Engineer: The target is phage tail assembly chaperone G from Enterococcus: MAIKIKFKLNGKNRTFTQQTINARKMRKLFKFYSDMSKVENGETTKSELDVLDDMLILVENFFDDQDVNFDNLLDGLEATELMPTLQDVFEQVAQLGQDEKKI

The starting design is an 82-residue minibinder: MRRREEAEERFRSKYEAHRRMRESLTGASPFQLLMFDLMFLGIALAYRAYVALGGGSPEEILERLEEYEESYERLYRRLKRR

Folding the sequences together gives this model.
Amino acid sequence: MAIKIKFKLNGKNRTFTQQTINARKMRKLFKFYSDMSKVENGETTKSELDVLDDMLILVENFFDDQDVNFDNLLDGLEATELMPTLQDVFEQVAQLGQDEKKI
Amino acid sequence: MRRREEAEERFRSKYEAHRRMRESLTGASPFQLLMFDLMFLGIALAYRAYVALGGGSPEEILERLEEYEESYERLYRRLKRR
Repeated sequence: MAIKIKFKLNGKNRTFTQQTINARKMRKLFKFYSDMSKVENGETTKSELDVLDDMLILVENFFDDQDVNFDNLLDGLEATELMPTLQDVFEQVAQLGQDEKKI
Repeated sequence: MRRREEAEERFRSKYEAHRRMRESLTGASPFQLLMFDLMFLGIALAYRAYVALGGGSPEEILERLEEYEESYERLYRRLKRR
């Protein structure tokens, strides 16, 4: 399960690829969804900014490449690129698009 | 291999249902729509983990699916209301 993210780093558009998502990374994603369920159930309160920060931290944790981190993501994405970029990464992790059939 | 195909078809049906529900949320903000999509992604991830493990620990995965689906449906009802 390979995932990719694209953002500007040191003045250049870069593409980063994470080849696999191991069980530890998946567990952190499940913890995020558990927290979101608590917010939705009214058990806790989180601001939209806090949720956005959590998403950025998750993306940082998906990639072994240290250049994929919270600050570089915030600096390397235009304001209009942020939400679509996050959604694209999470869709890749969940494989919501159709996968190519392997023969 | 037959089980994998059946699981993928069930997931595709859930994905199509999600798209229809999303289209009905005409008053939701871009952030609200992202949240709705992320709650569905949690369901999709748990479901794919269940398939990948071949039903390895089905009780725990089923509990996660139920929890996520309840929260997902609750969010849908809130967003559809306003």

How does it sit?

Analyst: All structures and binding effects here are computed predictions, not laboratory measurements. The binder's second helix lays Phe31, Leu34, Leu38, Leu41 and Leu45 along a largely hydrophobic target surface. Its third helix follows the target from Phe30 to Asn41, and its first touches target Leu96.

Engineer: What happens with phenylalanine in place of Tyr68, on the third helix?

Analyst: It comes out ahead in the prediction and becomes the current lead. The ring still meets target Phe30 and Tyr33 and adds Ser34. Losing the hydroxyl may suit this aromatic patch.

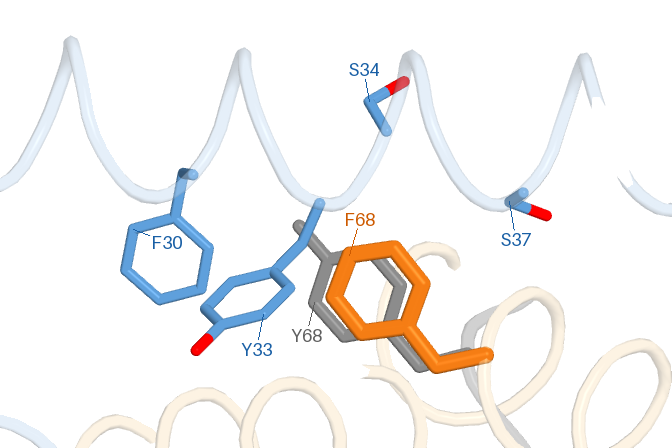
Phenylalanine (orange) in place of Tyr68 (gray), with target Phe30, Tyr33, Ser34 and Ser37 (blue). In every panel, a dashed line is a polar contact in that particular model; only those that persist from model to model count as bonds in the text.

Engineer: And arginine in place of Leu38, valine in place of Leu45 and leucine in place of Arg78?

Analyst: That mutant is a poorer predicted binder, so the current lead stays. The binder shifts, and position 38 trades hydrophobic packing for a salt bridge to target Glu48. Val45 loses target Met26, and Leu78 cannot pair with target Glu40. Any of these could contribute.

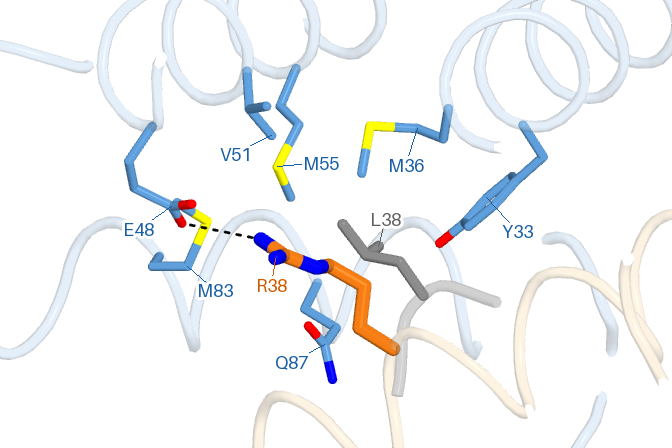
Arginine in place of Leu38, with target Met36, Glu48, Met55 and Gln87.

Engineer: What about isoleucine in place of Phe68?

Analyst: It falls behind in the prediction, with no reliable placement on the target. A branched side chain probably cannot reproduce the ring's fit against target Phe30 and Tyr33.

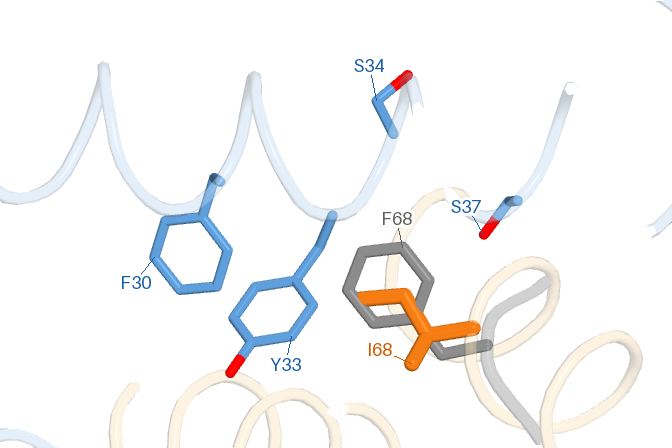
Isoleucine in place of Phe68, with target Phe30, Tyr33 and Ser34.

Engineer: On the first helix, aspartate in place of Glu8?

Analyst: This is a poorer predicted binder. Neither residue steadily touches the target, so local contacts don't explain it, although binder Arg48 loses its hydrogen bond to target Ala94.

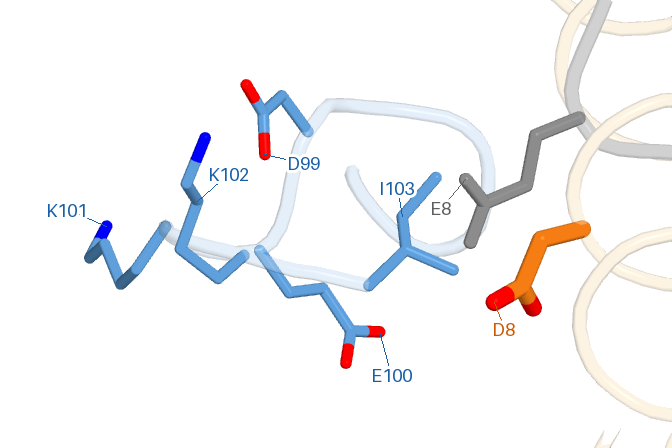
Aspartate in place of Glu8, with target Asp99 through Ile103.

Engineer: How about asparagine in place of Arg48, lysine in place of Arg74 and methionine in place of Leu75?

Analyst: The prediction puts it ahead, and all three swaps join the current lead. Asn48, on the second helix, keeps the hydrogen bond to target Ala94's backbone but releases Gln95. On the third, Lys74 retains the bond to target Asn41, and both it and Met75 rest against target Glu40. No single swap can take the credit.

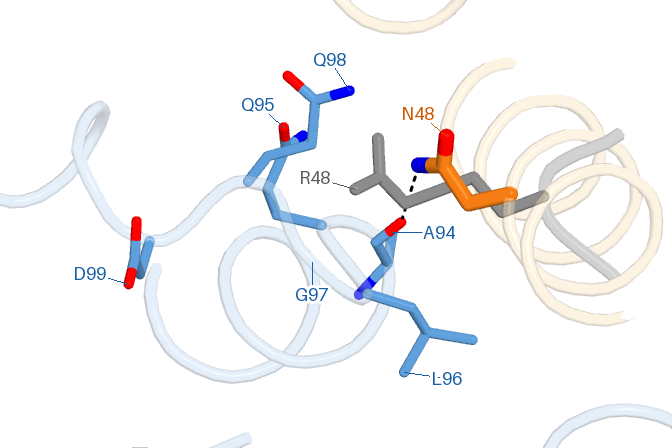
Asparagine in place of Arg48, with target Ala94 through Asp99.

Engineer: Leucine in place of Phe31, glycine in place of Ala46 and isoleucine in place of Phe68?

Analyst: That is a far poorer predicted binder, without a dependable bound arrangement. In the current lead, Phe31 covers target Ser47, Glu48 and Val51, and Ala46 grazes target Phe30. Ile68 is unfavorable alone, but the other swaps' shares are unknown.

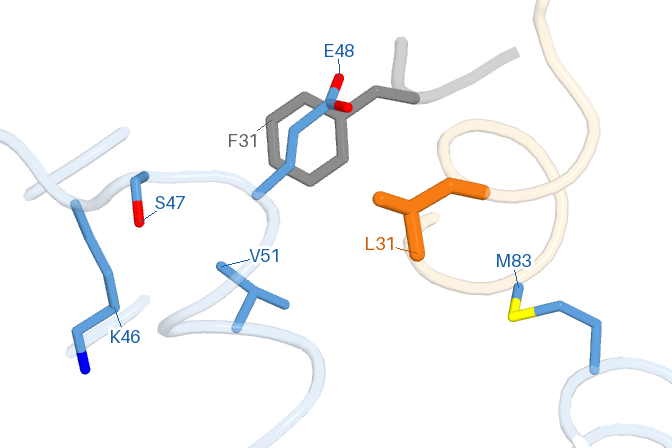
Leucine in place of Phe31, with target Ser47, Glu48 and Val51.

Engineer: What does isoleucine in place of Gly42 do?

Analyst: It lands far behind in the prediction, and its placement is uncertain. This second-helix glycine just brushes target Tyr33, so there may be no room for a bulky side chain.

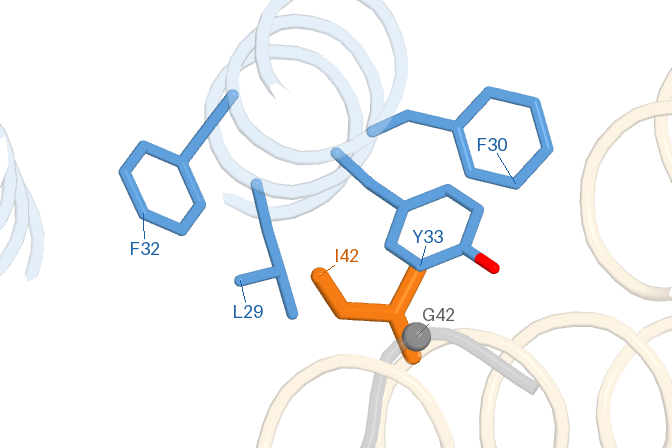
Isoleucine in place of Gly42, with target Leu29, Phe30, Phe32 and Tyr33.

Engineer: And valine in place of Glu67?

Analyst: The mutant is a much poorer predicted binder. From the third helix, Glu67 lies against target Ser34 and Ser37, whereas valine hardly reaches Ser37. Those serines seem to prefer a longer, polar neighbor.

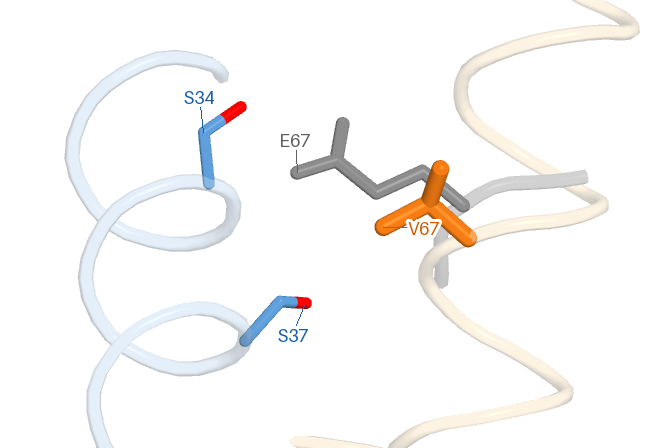
Valine in place of Glu67, with target Ser34 and Ser37.

Engineer: Serine in place of both Ala7 and Ala46, with glutamate in place of Phe68?

Analyst: It comes out far behind in the prediction, with no trustworthy complex. Ala7 has no steady contact to lose, and Ala46 very little. A charge replacing the ring beside target Phe30 and Tyr33 is a plausible cause, though not isolated.

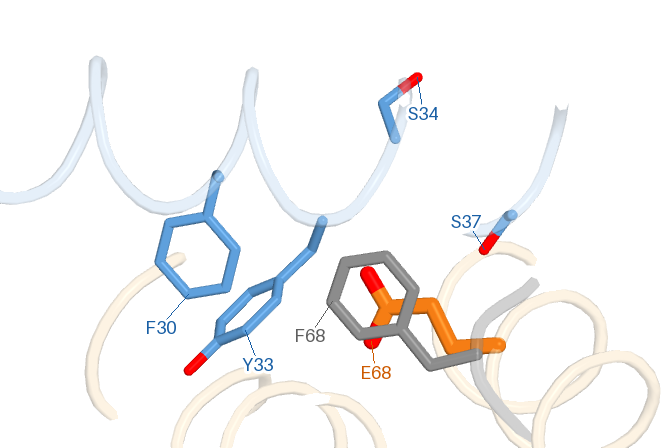
Glutamate in place of Phe68, with target Phe30, Tyr33 and Ser34.

Engineer: On the second helix, alanine in place of Leu41?

Analyst: That makes a far poorer predicted binder. Alanine still touches target Tyr33 and Phe90 but loses Glu91, and probably leaves hydrophobic space unfilled.

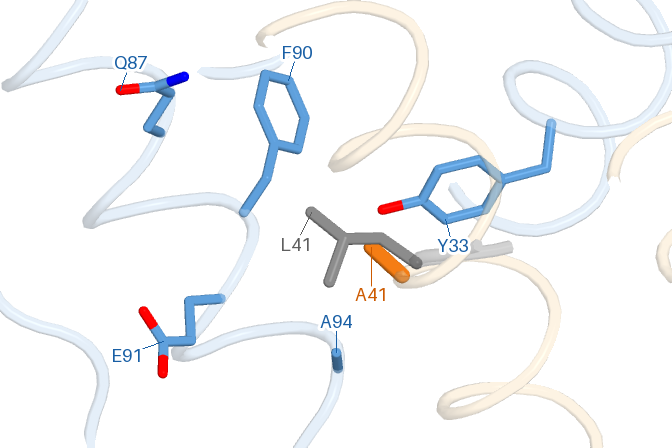
Alanine in place of Leu41, with target Tyr33, Phe90 and Glu91.

Engineer: And proline in place of Leu41?

Analyst: The prediction puts it far behind and cannot place it reliably. Proline removes leucine's bulk beside target Tyr33 and Phe90 and likely distorts the helix.

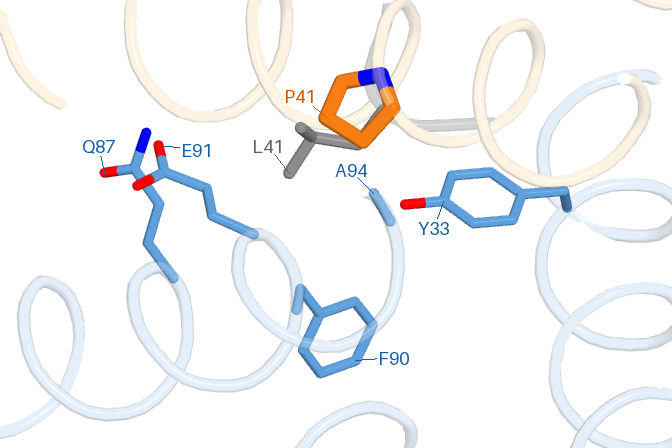
Proline in place of Leu41, with target Tyr33, Phe90 and Glu91.

Engineer: What about histidine in place of both Glu8 and Phe68, plus threonine in place of Lys74?

Analyst: It is a much poorer predicted binder, with no convincing fit. Glu8 only skims target Gly97 and Gln98, but Phe68 covers the aromatic patch and Lys74 bonds to target Asn41. A more polar ring and a shorter reach could both matter.

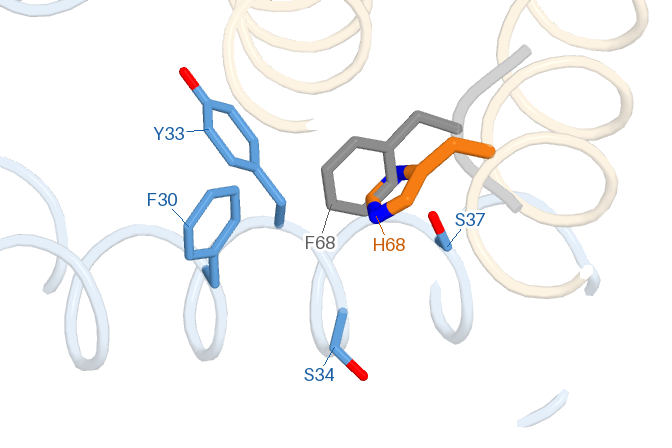
Histidine in place of Phe68, with target Phe30, Tyr33 and Ser34.

Engineer: Tyrosine in place of Gly42?

Analyst: This one falls far behind in the prediction and has no clear docking position. Like isoleucine, it probably crowds target Tyr33 where glycine allows a close approach.

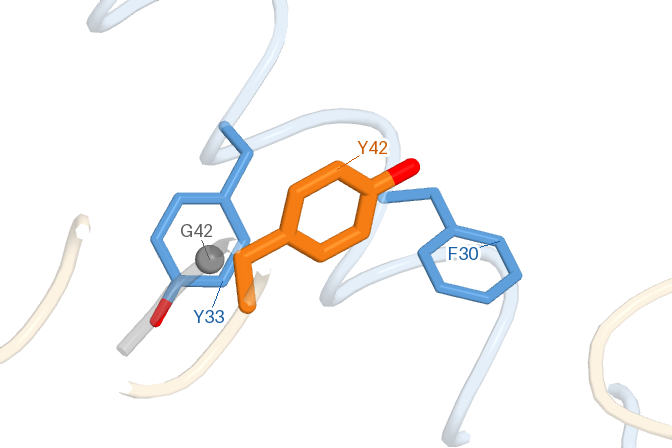
Tyrosine in place of Gly42, with target Phe30 and Tyr33.

Engineer: On the third helix, arginine in place of Glu59?

Analyst: It is a better predicted binder and becomes the current lead. Neither residue holds a steady target contact, and binder Phe11 loses its packing against target Gln98, so the contacts leave the gain unexplained.

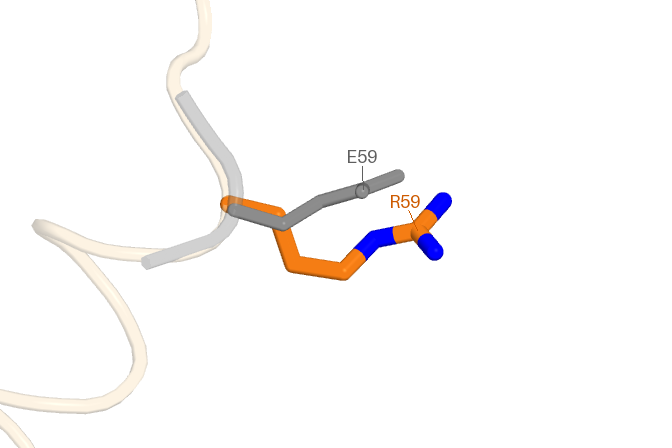
Arginine in place of Glu59, with no target residue near enough to draw.

Engineer: How does valine in place of Ala44 fare?

Analyst: It comes out about level in the prediction and isn't kept. Valine firms up a faint contact between the second helix and target Ala94, but binder Leu41 loses target Tyr33, perhaps offsetting that.

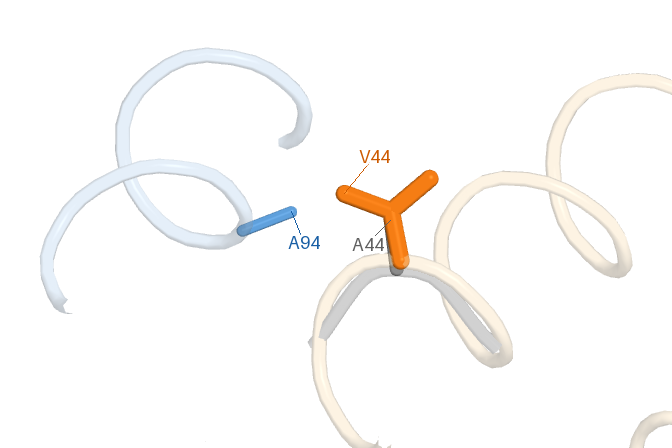
Valine in place of Ala44, with target Ala94.

Engineer: Histidine in place of Ala52, lysine in place of Ser71 and tyrosine in place of Lys74?

Analyst: Together they make a far poorer predicted binder. His52 gains a hydrogen bond to target Gly97's backbone, but Lys71 loses the one to target Ser37, and Tyr74 the one to target Asn41. Bulk along this polar stretch may fit badly, though the effects can't be separated.

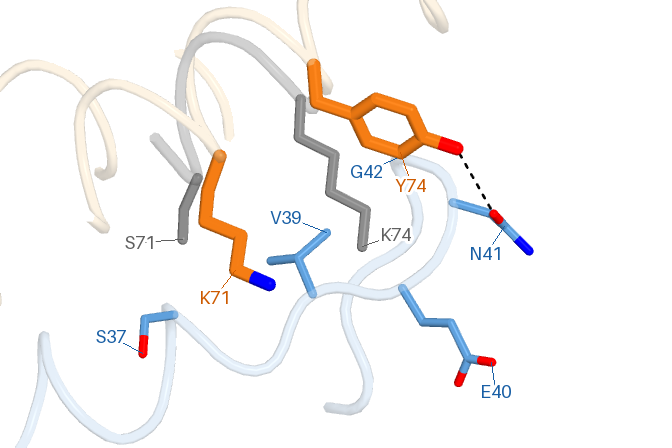
Lysine in place of Ser71 and tyrosine in place of Lys74, with target Ser37, Glu40 and Asn41.

Engineer: And alanine in place of Ser71?

Analyst: Predicted binding is about unchanged, and the current lead stays. Alanine sits against target Ser37 without the hydrogen bond, suggesting that bond adds little.

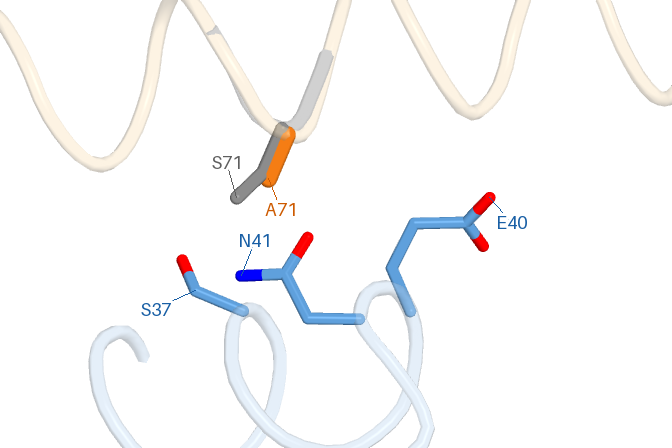
Alanine in place of Ser71, with target Ser37, Glu40 and Asn41.

Engineer: Isoleucine in place of Phe11, glycine in place of Ala44 and aspartate in place of Glu67?

Analyst: That mutant comes out far behind in the prediction. Positions 11 and 44 lose faint contacts with target Gln98 and Ala94, respectively. Asp67 loses the hydrogen bond to target Ser34 and scarcely reaches Ser37. Shorter reach and a helix loosened by glycine are both possible causes.

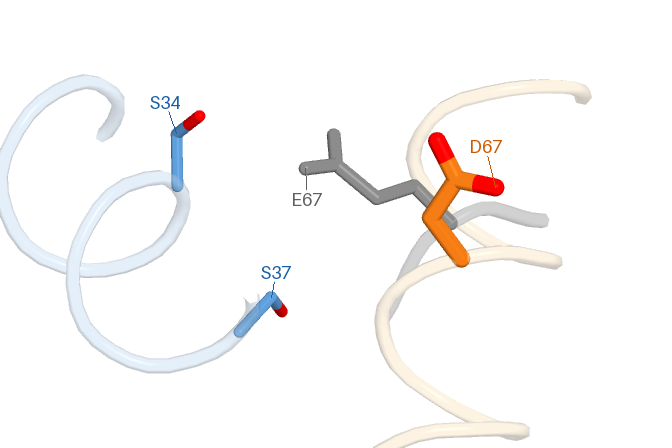
Aspartate in place of Glu67, with target Ser34 and Ser37.

Engineer: Which design is best overall?

Analyst: The current lead, a far better predicted binder than the start. It carries Asn48, Arg59, Phe68, Lys74 and Met75: MRRREEAEERFRSKYEAHRRMRESLTGASPFQLLMFDLMFLGIALAYNAYVALGGGSPREILERLEEFEESYEKMYRRLKRR

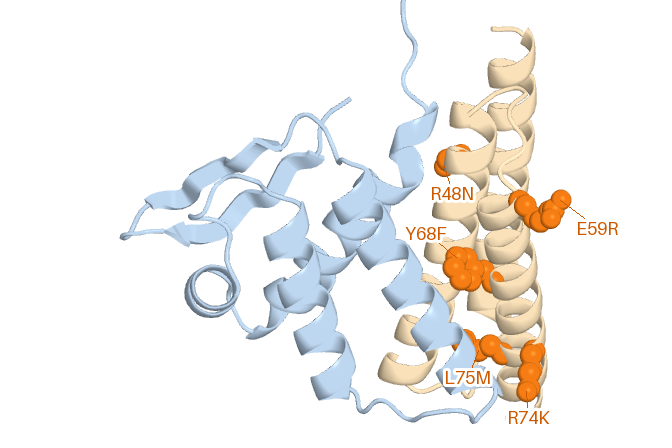
The final complex, with the target pale blue, the binder pale orange and side chains changed from the start as orange spheres.

Engineer: So what does this target want from a binder?

Analyst: The predictions favor a hydrophobic second-helix face built from Phe31, Leu34, Met35, Leu38, Leu41 and Leu45. Single swaps most clearly support leucine at 41, against target Tyr33 and Phe90, and glycine at 42. On the third helix, they favor phenylalanine at 68, against target Phe30 and Tyr33, and glutamate at 67, reaching target Ser34 and Ser37. Serine or alanine serves at 71.

Binder Asn48, Lys74 and Arg78 supply polar links to target Ala94, Asn41 and Glu40, respectively, though their individual worth is unresolved. The predictions disfavor bulk at binder position 42, alanine or proline at 41, valine at 67 and giving up the phenyl ring at 68.